A binder for the molybdenum cofactor biosynthesis protein MoaE from Actinomycetes faced a chemically mixed site, where acidic side chains lay among aromatic rings, prolines and exposed backbone. Covering such a surface displaces water, which is generally useful over nonpolar groups but costly over polar ones unless they find new partners.

The target sequence was: MSEGAKPAQDERDPHLGGVEERVRHASVSGEPIAVAEMVRLVEDRRCGALVTFDGLVRDHDEGRGVERLAYEAHPSAGDVMREVVRTIGERYPDVLVAASHRHGALEVGDSALVAAVAAPHRARAFEACADLVDEVKARVPIWKDQYFSDGSHEWVAAIG

The starting design, an 82-residue minibinder, was: SGRETSKFYFIDGQPVRVVIEEDRVDVTVMKSAAEAFSDAGLDAASERLLAELGLDVTPVKKEVAKGEVRLHFRRNASSRNQ

Modelled complex:
Amino acid sequence: MSEGAKPAQDERDPHLGGVEERVRHASVSGEPIAVAEMVRLVEDRRCGALVTFDGLVRDHDEGRGVERLAYEAHPSAGDVMREVVRTIGERYPDVLVAASHRHGALEVGDSALVAAVAAPHRARAFEACADLVDEVKARVPIWKDQYFSDGSHEWVAAIG
Amino acid sequence: SGRETSKFYFIDGQPVRVVIEEDRVDVTVMKSAAEAFSDAGLDAASERLLAELGLDVTPVKKEVAKGEVRLHFRRNASSRNQ
């Protein structure tokens, strides 16, 4: 008998319900967000793995000190976020998923994007969480505005 | 200085942010949304949108970043009666 050989993530794992039940949360919020809330929404006895992402505001960007930061959300951002998270739930029928993106003024150390993914096994949880974060950043119409301690801002007039 | 200068629109179904300042206007789209346009198509659609908003502008540059495309315009000051 070959030691270490294990079945891939497969049909023996518990069924976690339809996509509507497995998408536990998807929002764009003007209020502070926390990864701990996403964790509570995906915790499940059928899932032995839980992976999180906490996208924090840093005190530097590209070597420059960040003084303040804001995220501006298009009015459609909430709908797009729900579509993105649902797409992840459809792509990964064996995960529970929750995510929220912050908008408005943020301070260093605040969470800008939080996500949690629970799955029967860790490989799927990592895979789905990474994919979710990538899709949110690629598709959800939210834009970051940064104001640097050197008095500059993020857009620049043309060089004449 | 945190005055709200951002306006939000759609161009051909794609979400767009327009930031209007005294001497400039920026049009920002998600990079994924920009891929639905030809290079010239996004420029032309953005200029049409700004004209519809009563903004007389001169293109300055297009900036492509990791998650977004920004079109930079300079405002022609005499056209700003709103």

All structures and outcomes here were predicted by a model rather than measured, and real binding may differ. Each mutant was compared with the current lead, initially the starting design.

Glu4→Asp + Arg17→Gln was predicted to bind far worse. Binder Glu4, in a loop, had made no steady contact, whereas Arg17 on strand 2 had formed salt bridges with target Glu72 and Asp145 and rested against Trp143. The mutant could not be placed reliably. Neutral glutamine cannot form salt bridges, which made position 17 the likelier cause, although the two mutations were not separated.

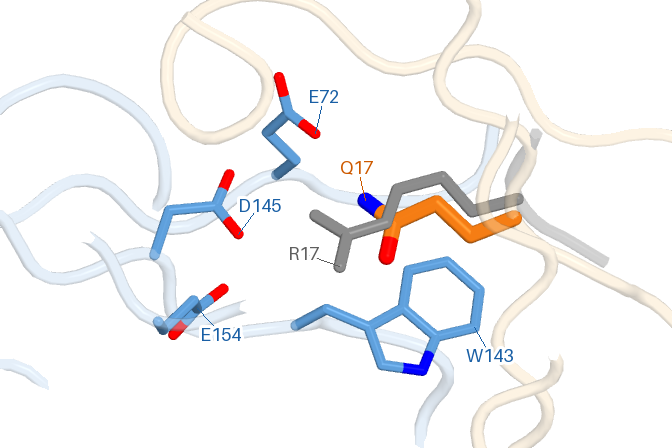
Arg17→Gln overlaid on the lead's pose near target Glu72, Trp143, Asp145 and Glu154, with the old side chain gray, the new one orange and target residues blue. Dashes in these pictures mark polar contacts in a single prediction; the discussion ignores those that don't recur across predictions.

Pro15→Leu was strongly disfavored by the calculation. On binder strand 2, the proline had fitted against target His74 and Pro141, and with leucine no dependable complex emerged. The compact ring probably suited a space that a longer, branched side chain did not, though its restraint on the backbone may also have mattered.

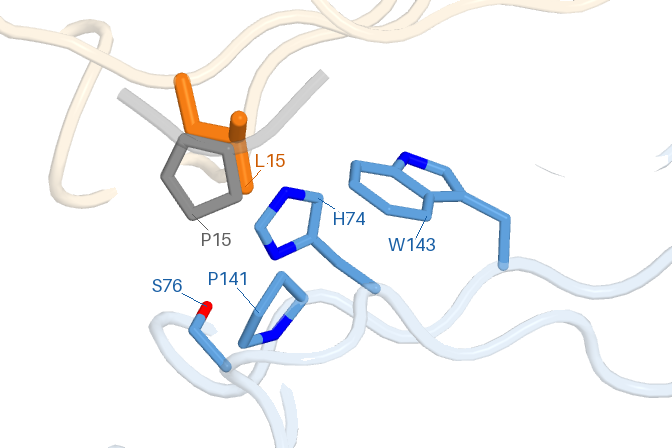
Pro15→Leu beside target His74, Ser76, Pro141 and Trp143.

With Arg24→Glu + Met30→Pro, predicted affinity decreased sharply. Both positions lay on binder strand 3, where Arg24 had touched target Trp155 and Met30 had covered Val140, Pro141 and Trp143. The mutant's binding mode was uncertain. Proline lacks both methionine's reach and the amide hydrogen used in strand pairing, but the charge reversal at position 24 could also have contributed.

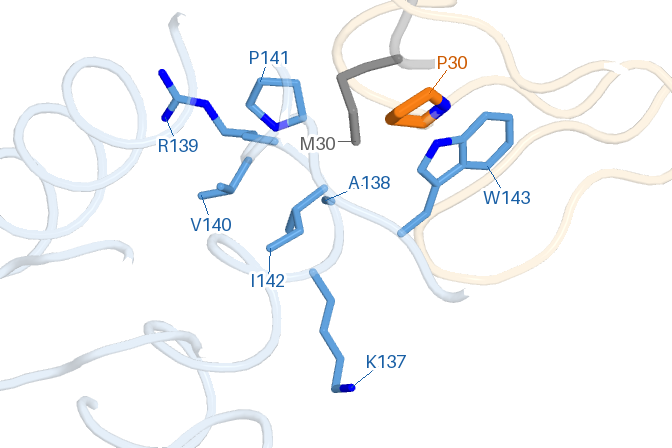
Met30→Pro and the target segment from Lys137 to Trp143.

Phe8→His + Thr28→Asp left predicted affinity about unchanged. Phe8 on binder strand 1 had contacted target Ala73, His74, Pro75 and Trp143. Histidine kept His74 and Pro75, lost the other two, and hydrogen-bonded to Glu72. On strand 3, Asp28 lay against target Trp143 as threonine had. Elsewhere, binder Glu68 gained a hydrogen bond to target Trp143, and binder Arg70 one to the backbone of Trp155. New polar contacts may have offset lost packing, and the lead was retained.

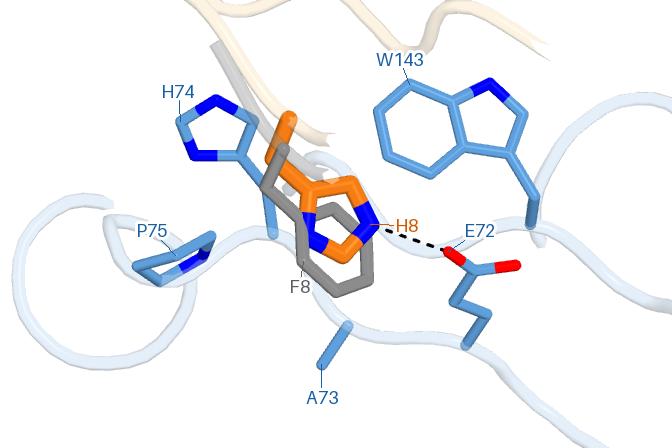
Phe8→His among target Glu72, Ala73, His74, Pro75 and Trp143.

Tyr9→Ile was computed to be highly unfavorable. Either residue at this strand 1 position made a backbone hydrogen bond to target His74, so that contact did not explain the result. Nearby, however, binder Ser6 lost its hydrogen bond to target Glu72, and binder Phe8 traded contact with Ala73 for Glu72. The β-branched isoleucine may have altered how the whole strand sat.

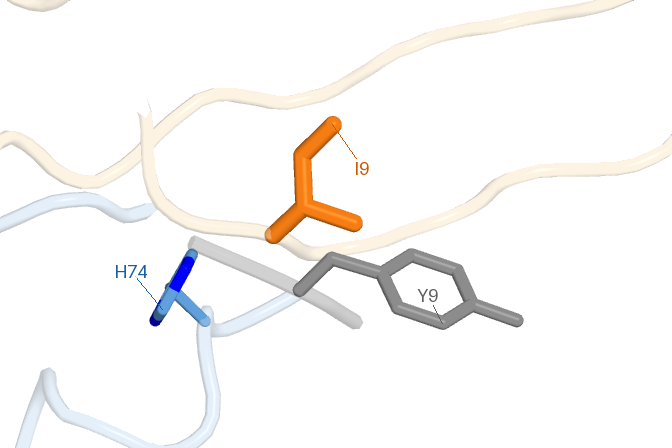
Tyr9→Ile next to target His74.

For Ser6→Asn, also on strand 1, the model predicted much worse binding. The serine had hydrogen-bonded to target Glu72, and the mutant had no well-defined placement. Asparagine can also donate hydrogen bonds, so the difficulty probably lay in the size or geometry of its amide compared with a small hydroxyl.

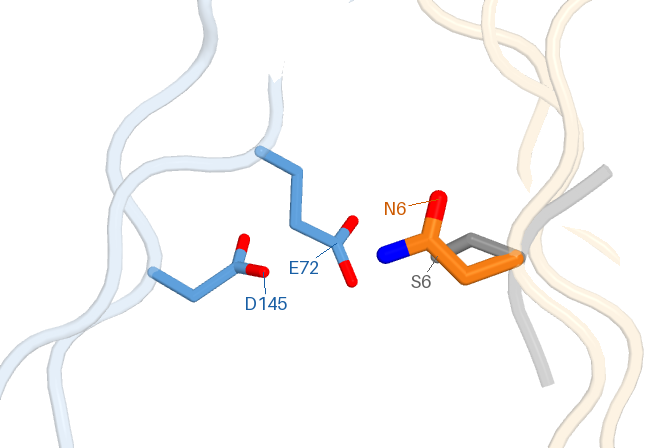
Ser6→Asn superposed on the lead's pose, with target Glu72 and Asp145.

The calculation heavily disfavored Arg17→Lys + Met30→Asp. No reliable complex remained to inspect. Lysine preserved the charge of binder Arg17, but not the broad guanidinium group that had spanned target Glu72 and Asp145. Aspartate put a charge where binder Met30 had met the nonpolar Val140, Pro141 and Trp143 of the target. Either change might have been enough.

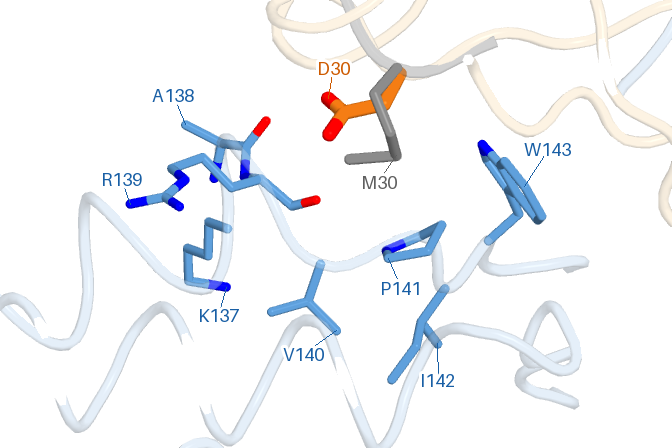
Met30→Asp overlaid on the lead's pose along target Lys137 to Trp143.

Gly67→Asn was predicted to bind better. The glycine, in a binder loop, had no persistent contact with the target, while asparagine reached Lys137 on a target helix. Adding a side chain here plausibly extended the interface, and a polar amide suited the neighborhood of a lysine. This mutant became the current lead.

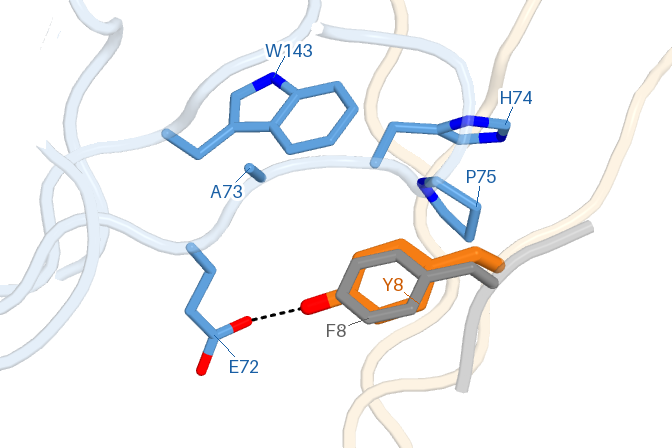
Gly67→Asn with target Lys137, Ala138, Ala158 and Gly160.

With Glu4→Arg + Arg70→Phe, predicted affinity increased. Where binder Glu4 had lacked a partner, arginine formed salt bridges with target Glu72 and Asp145 and lay against Trp155. On strand 5, Arg70 had hydrogen-bonded to the backbone of target Trp155 in the current lead, and phenylalanine made no steady contact in its place. Exchanging a negative charge for a positive one near two carboxylates seemed the likelier source of the gain, though neither mutation was tested alone. Both were carried forward.

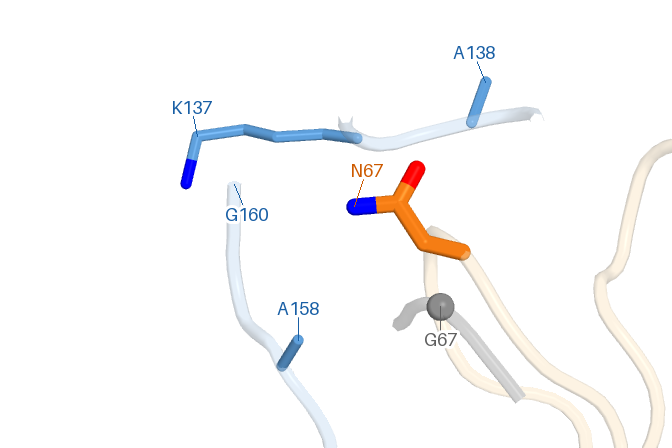
Glu4→Arg near target Glu72, Asp145 and Trp155, with the previous binder laid onto the new pose.

Val29→Glu was computed to be unfavorable. The valine on binder strand 3 had only grazed target Trp143, and glutamate made no lasting contact, so the interface offered little explanation. Valine favors β-strands more than glutamate does, and the mutation may have unsettled the strand carrying Thr28 and Met30.

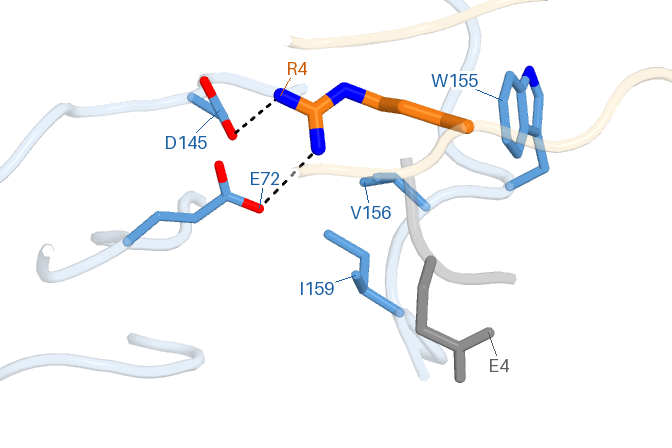

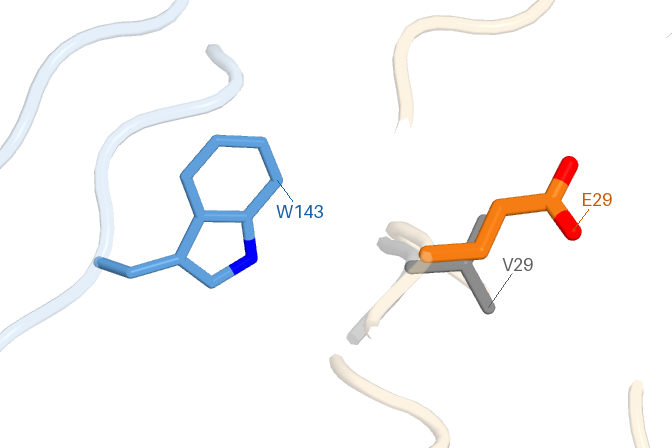

Val29→Glu near target Trp143.

Arg3→Pro + Phe10→Val was predicted to bind worse. Binder loop position 3 did not engage the target with either residue. On strand 1, Phe10 had covered target His74 and Ser76, but valine only brushed His74. Binder Glu68 also lost contact with target Trp143, while binder Phe8 gained one with Glu72. Valine was probably too short to replace the ring, although an effect of the proline could not be excluded.

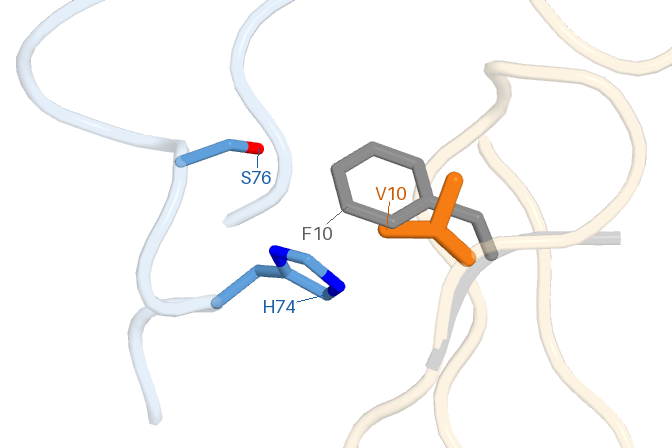
Phe10→Val opposite target His74 and Ser76.

Gly2→Gln + Arg4→Phe decreased predicted affinity. Binder loop position 2 had no steady contact before or after. At position 4, the salt bridges to target Glu72 and Asp145 and the contact with Trp155 gave way to packing against His153. The result suggested that arginine's charge mattered here and that bulk was no substitute.

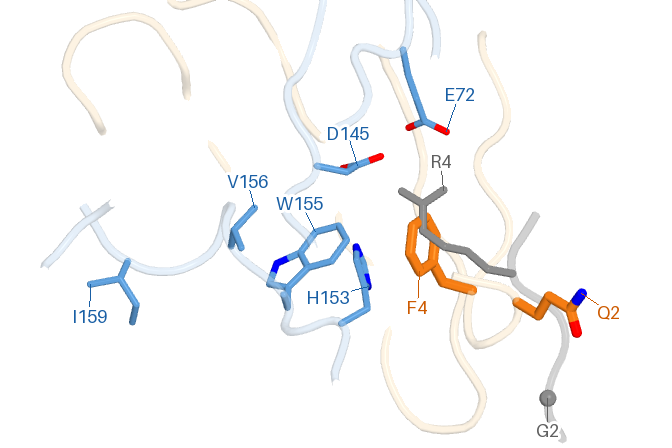
Arg4→Phe and Gly2→Gln, with target Glu72, Asp145, His153 and Trp155.

Pro15→Lys + Glu21→Ala was computed to be very unfavorable. Binder Glu21, in a loop, had made only marginal contact with target Trp155, whereas Pro15 had sat against His74 and Pro141. The model could not position the mutant with confidence. Given the earlier leucine result, replacing the proline with a long, charged chain was the more probable cause.

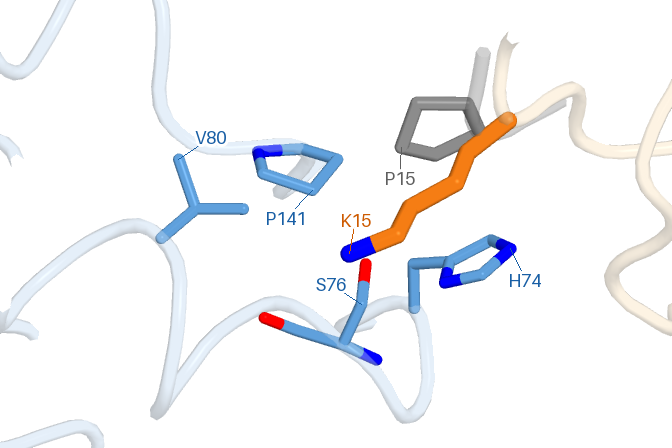
Pro15→Lys superposed on the lead's pose near target His74, Ser76, Val80 and Pro141.

For Phe8→Val + Met30→Gln, predicted affinity decreased steeply. In the current lead, binder Phe8 had contacted target Ala73 through Pro75, binder Met30 had contacted Arg139 through Pro141, and both had met Trp143. No trustworthy arrangement was found for the mutant. Shrinking one side chain and making the other polar presumably weakened two adjoining parts of the hydrophobic contact, in unknown proportions.

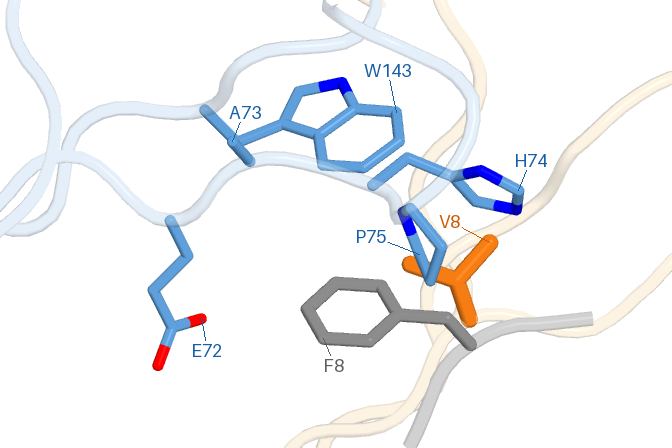
Phe8→Val overlaid on the lead's pose among target Glu72 to Pro75 and Trp143.

Gly2→Ser + Pro15→Lys was predicted to bind much worse. Binder Gly2 had no steady contact to lose, while Pro15 had abutted target His74 and Pro141, and the complex again became uncertain. Lysine had now given the same outcome alongside two different mutations, strengthening the inference that this position needed proline's compact shape.

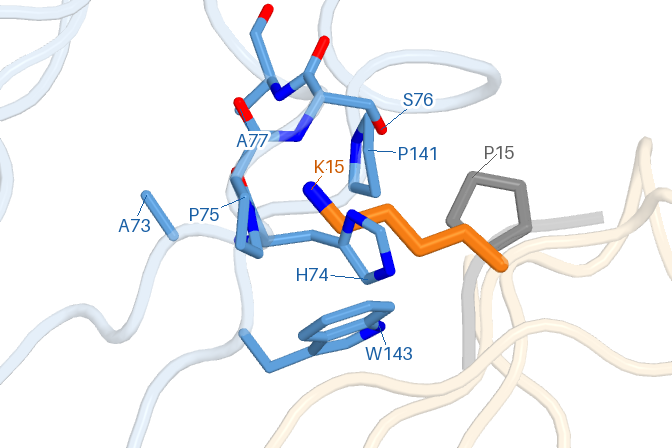
Pro15→Lys laid onto the lead's pose beside target Ala73 to Ala77, Pro141 and Trp143.

Thr28→Asp + Glu68→Thr was favored by the calculation. These binder positions, on strands 3 and 5, both touched target Trp143 before and after, so their contacts did not explain the gain. In effect, a carboxylate and a threonine changed places, perhaps fitting the indole ring better. Asp28 had earlier appeared in a neutral mutant with His8 and Glu68, so its own contribution remained unclear. Both mutations entered the current lead.

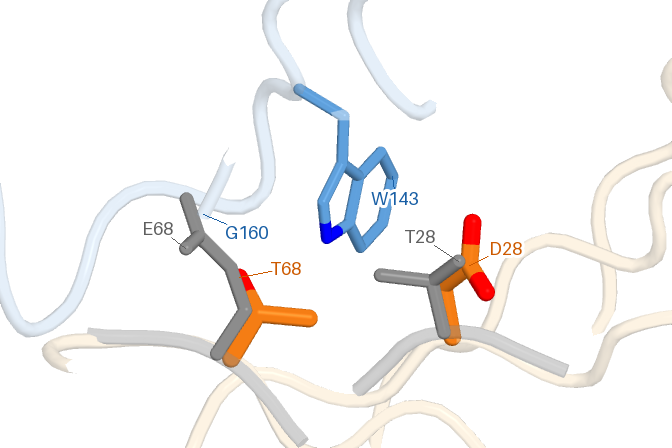
Glu68→Thr and Thr28→Asp, with target Trp143 and Gly160.

Phe8→Leu + Phe10→His was computed to be strongly unfavorable. Binder Leu8 still touched target His74, Pro75 and Trp143, but exchanged Ala73 for Glu72. Binder His10 kept target His74 and lost Ser76. Since most partners were retained, the large penalty probably reflected poorer packing, with one flat phenyl ring replaced by a branched chain and the other by a smaller, polar ring.

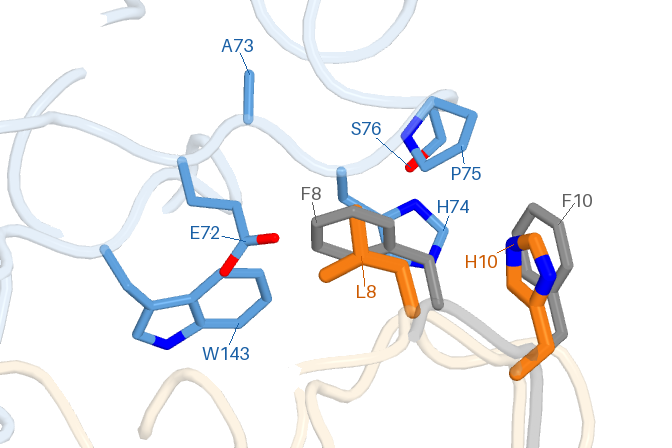
Phe8→Leu and Phe10→His facing target Glu72 to Ser76 and Trp143.

The best design overall carried Glu4→Arg + Thr28→Asp + Gly67→Asn + Glu68→Thr + Arg70→Phe. It was predicted to bind far better than the starting design, with a confidently modelled interface.

Its sequence was: SGRRTSKFYFIDGQPVRVVIEEDRVDVDVMKSAAEAFSDAGLDAASERLLAELGLDVTPVKKEVAKNTVFLHFRRNASSRNQ

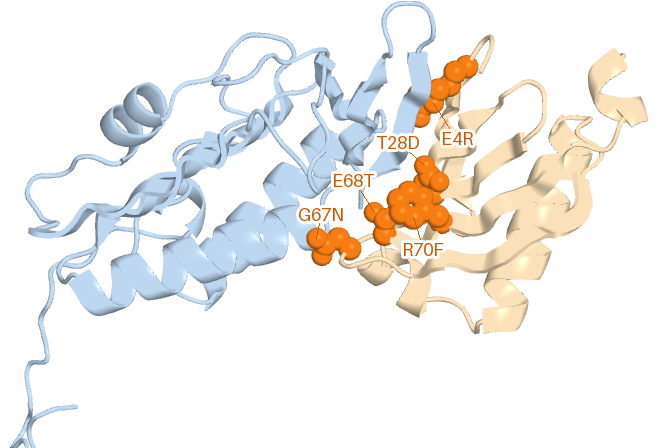
The final complex, with the target pale blue, the binder pale orange and side chains that differ from the start shown as orange spheres.

The predictions favored a binder that covered target His74, Pro75, Pro141 and Trp143 with closely fitting nonpolar side chains: aromatic rings at binder positions 8 and 10, proline at 15 and methionine at 30. Position 8 appeared to tolerate histidine or tyrosine. For target Glu72 and Asp145, they favored arginines at binder positions 4 and 17 and a small serine at 6. In the final model, Arg17 paired with both acids, while Arg4 paired with Asp145 and touched target Val156. Tyrosine was preferred to isoleucine at binder position 9, although its hydrogen bond involved the backbone.

Around this center, binder Asp28 and Thr68 lay against target Trp143. Binder Asn67 met target Lys137 and Ala138 and shared a backbone hydrogen bond with Gly160, and binder Phe70 reached target Ala158 and Gly160. The changes to avoid, with less certainty where mutations came in pairs, were replacing Pro15, enlarging Ser6, removing either arginine, losing the rings on strand 1, and putting glutamate at position 29 or a polar residue or proline at 30.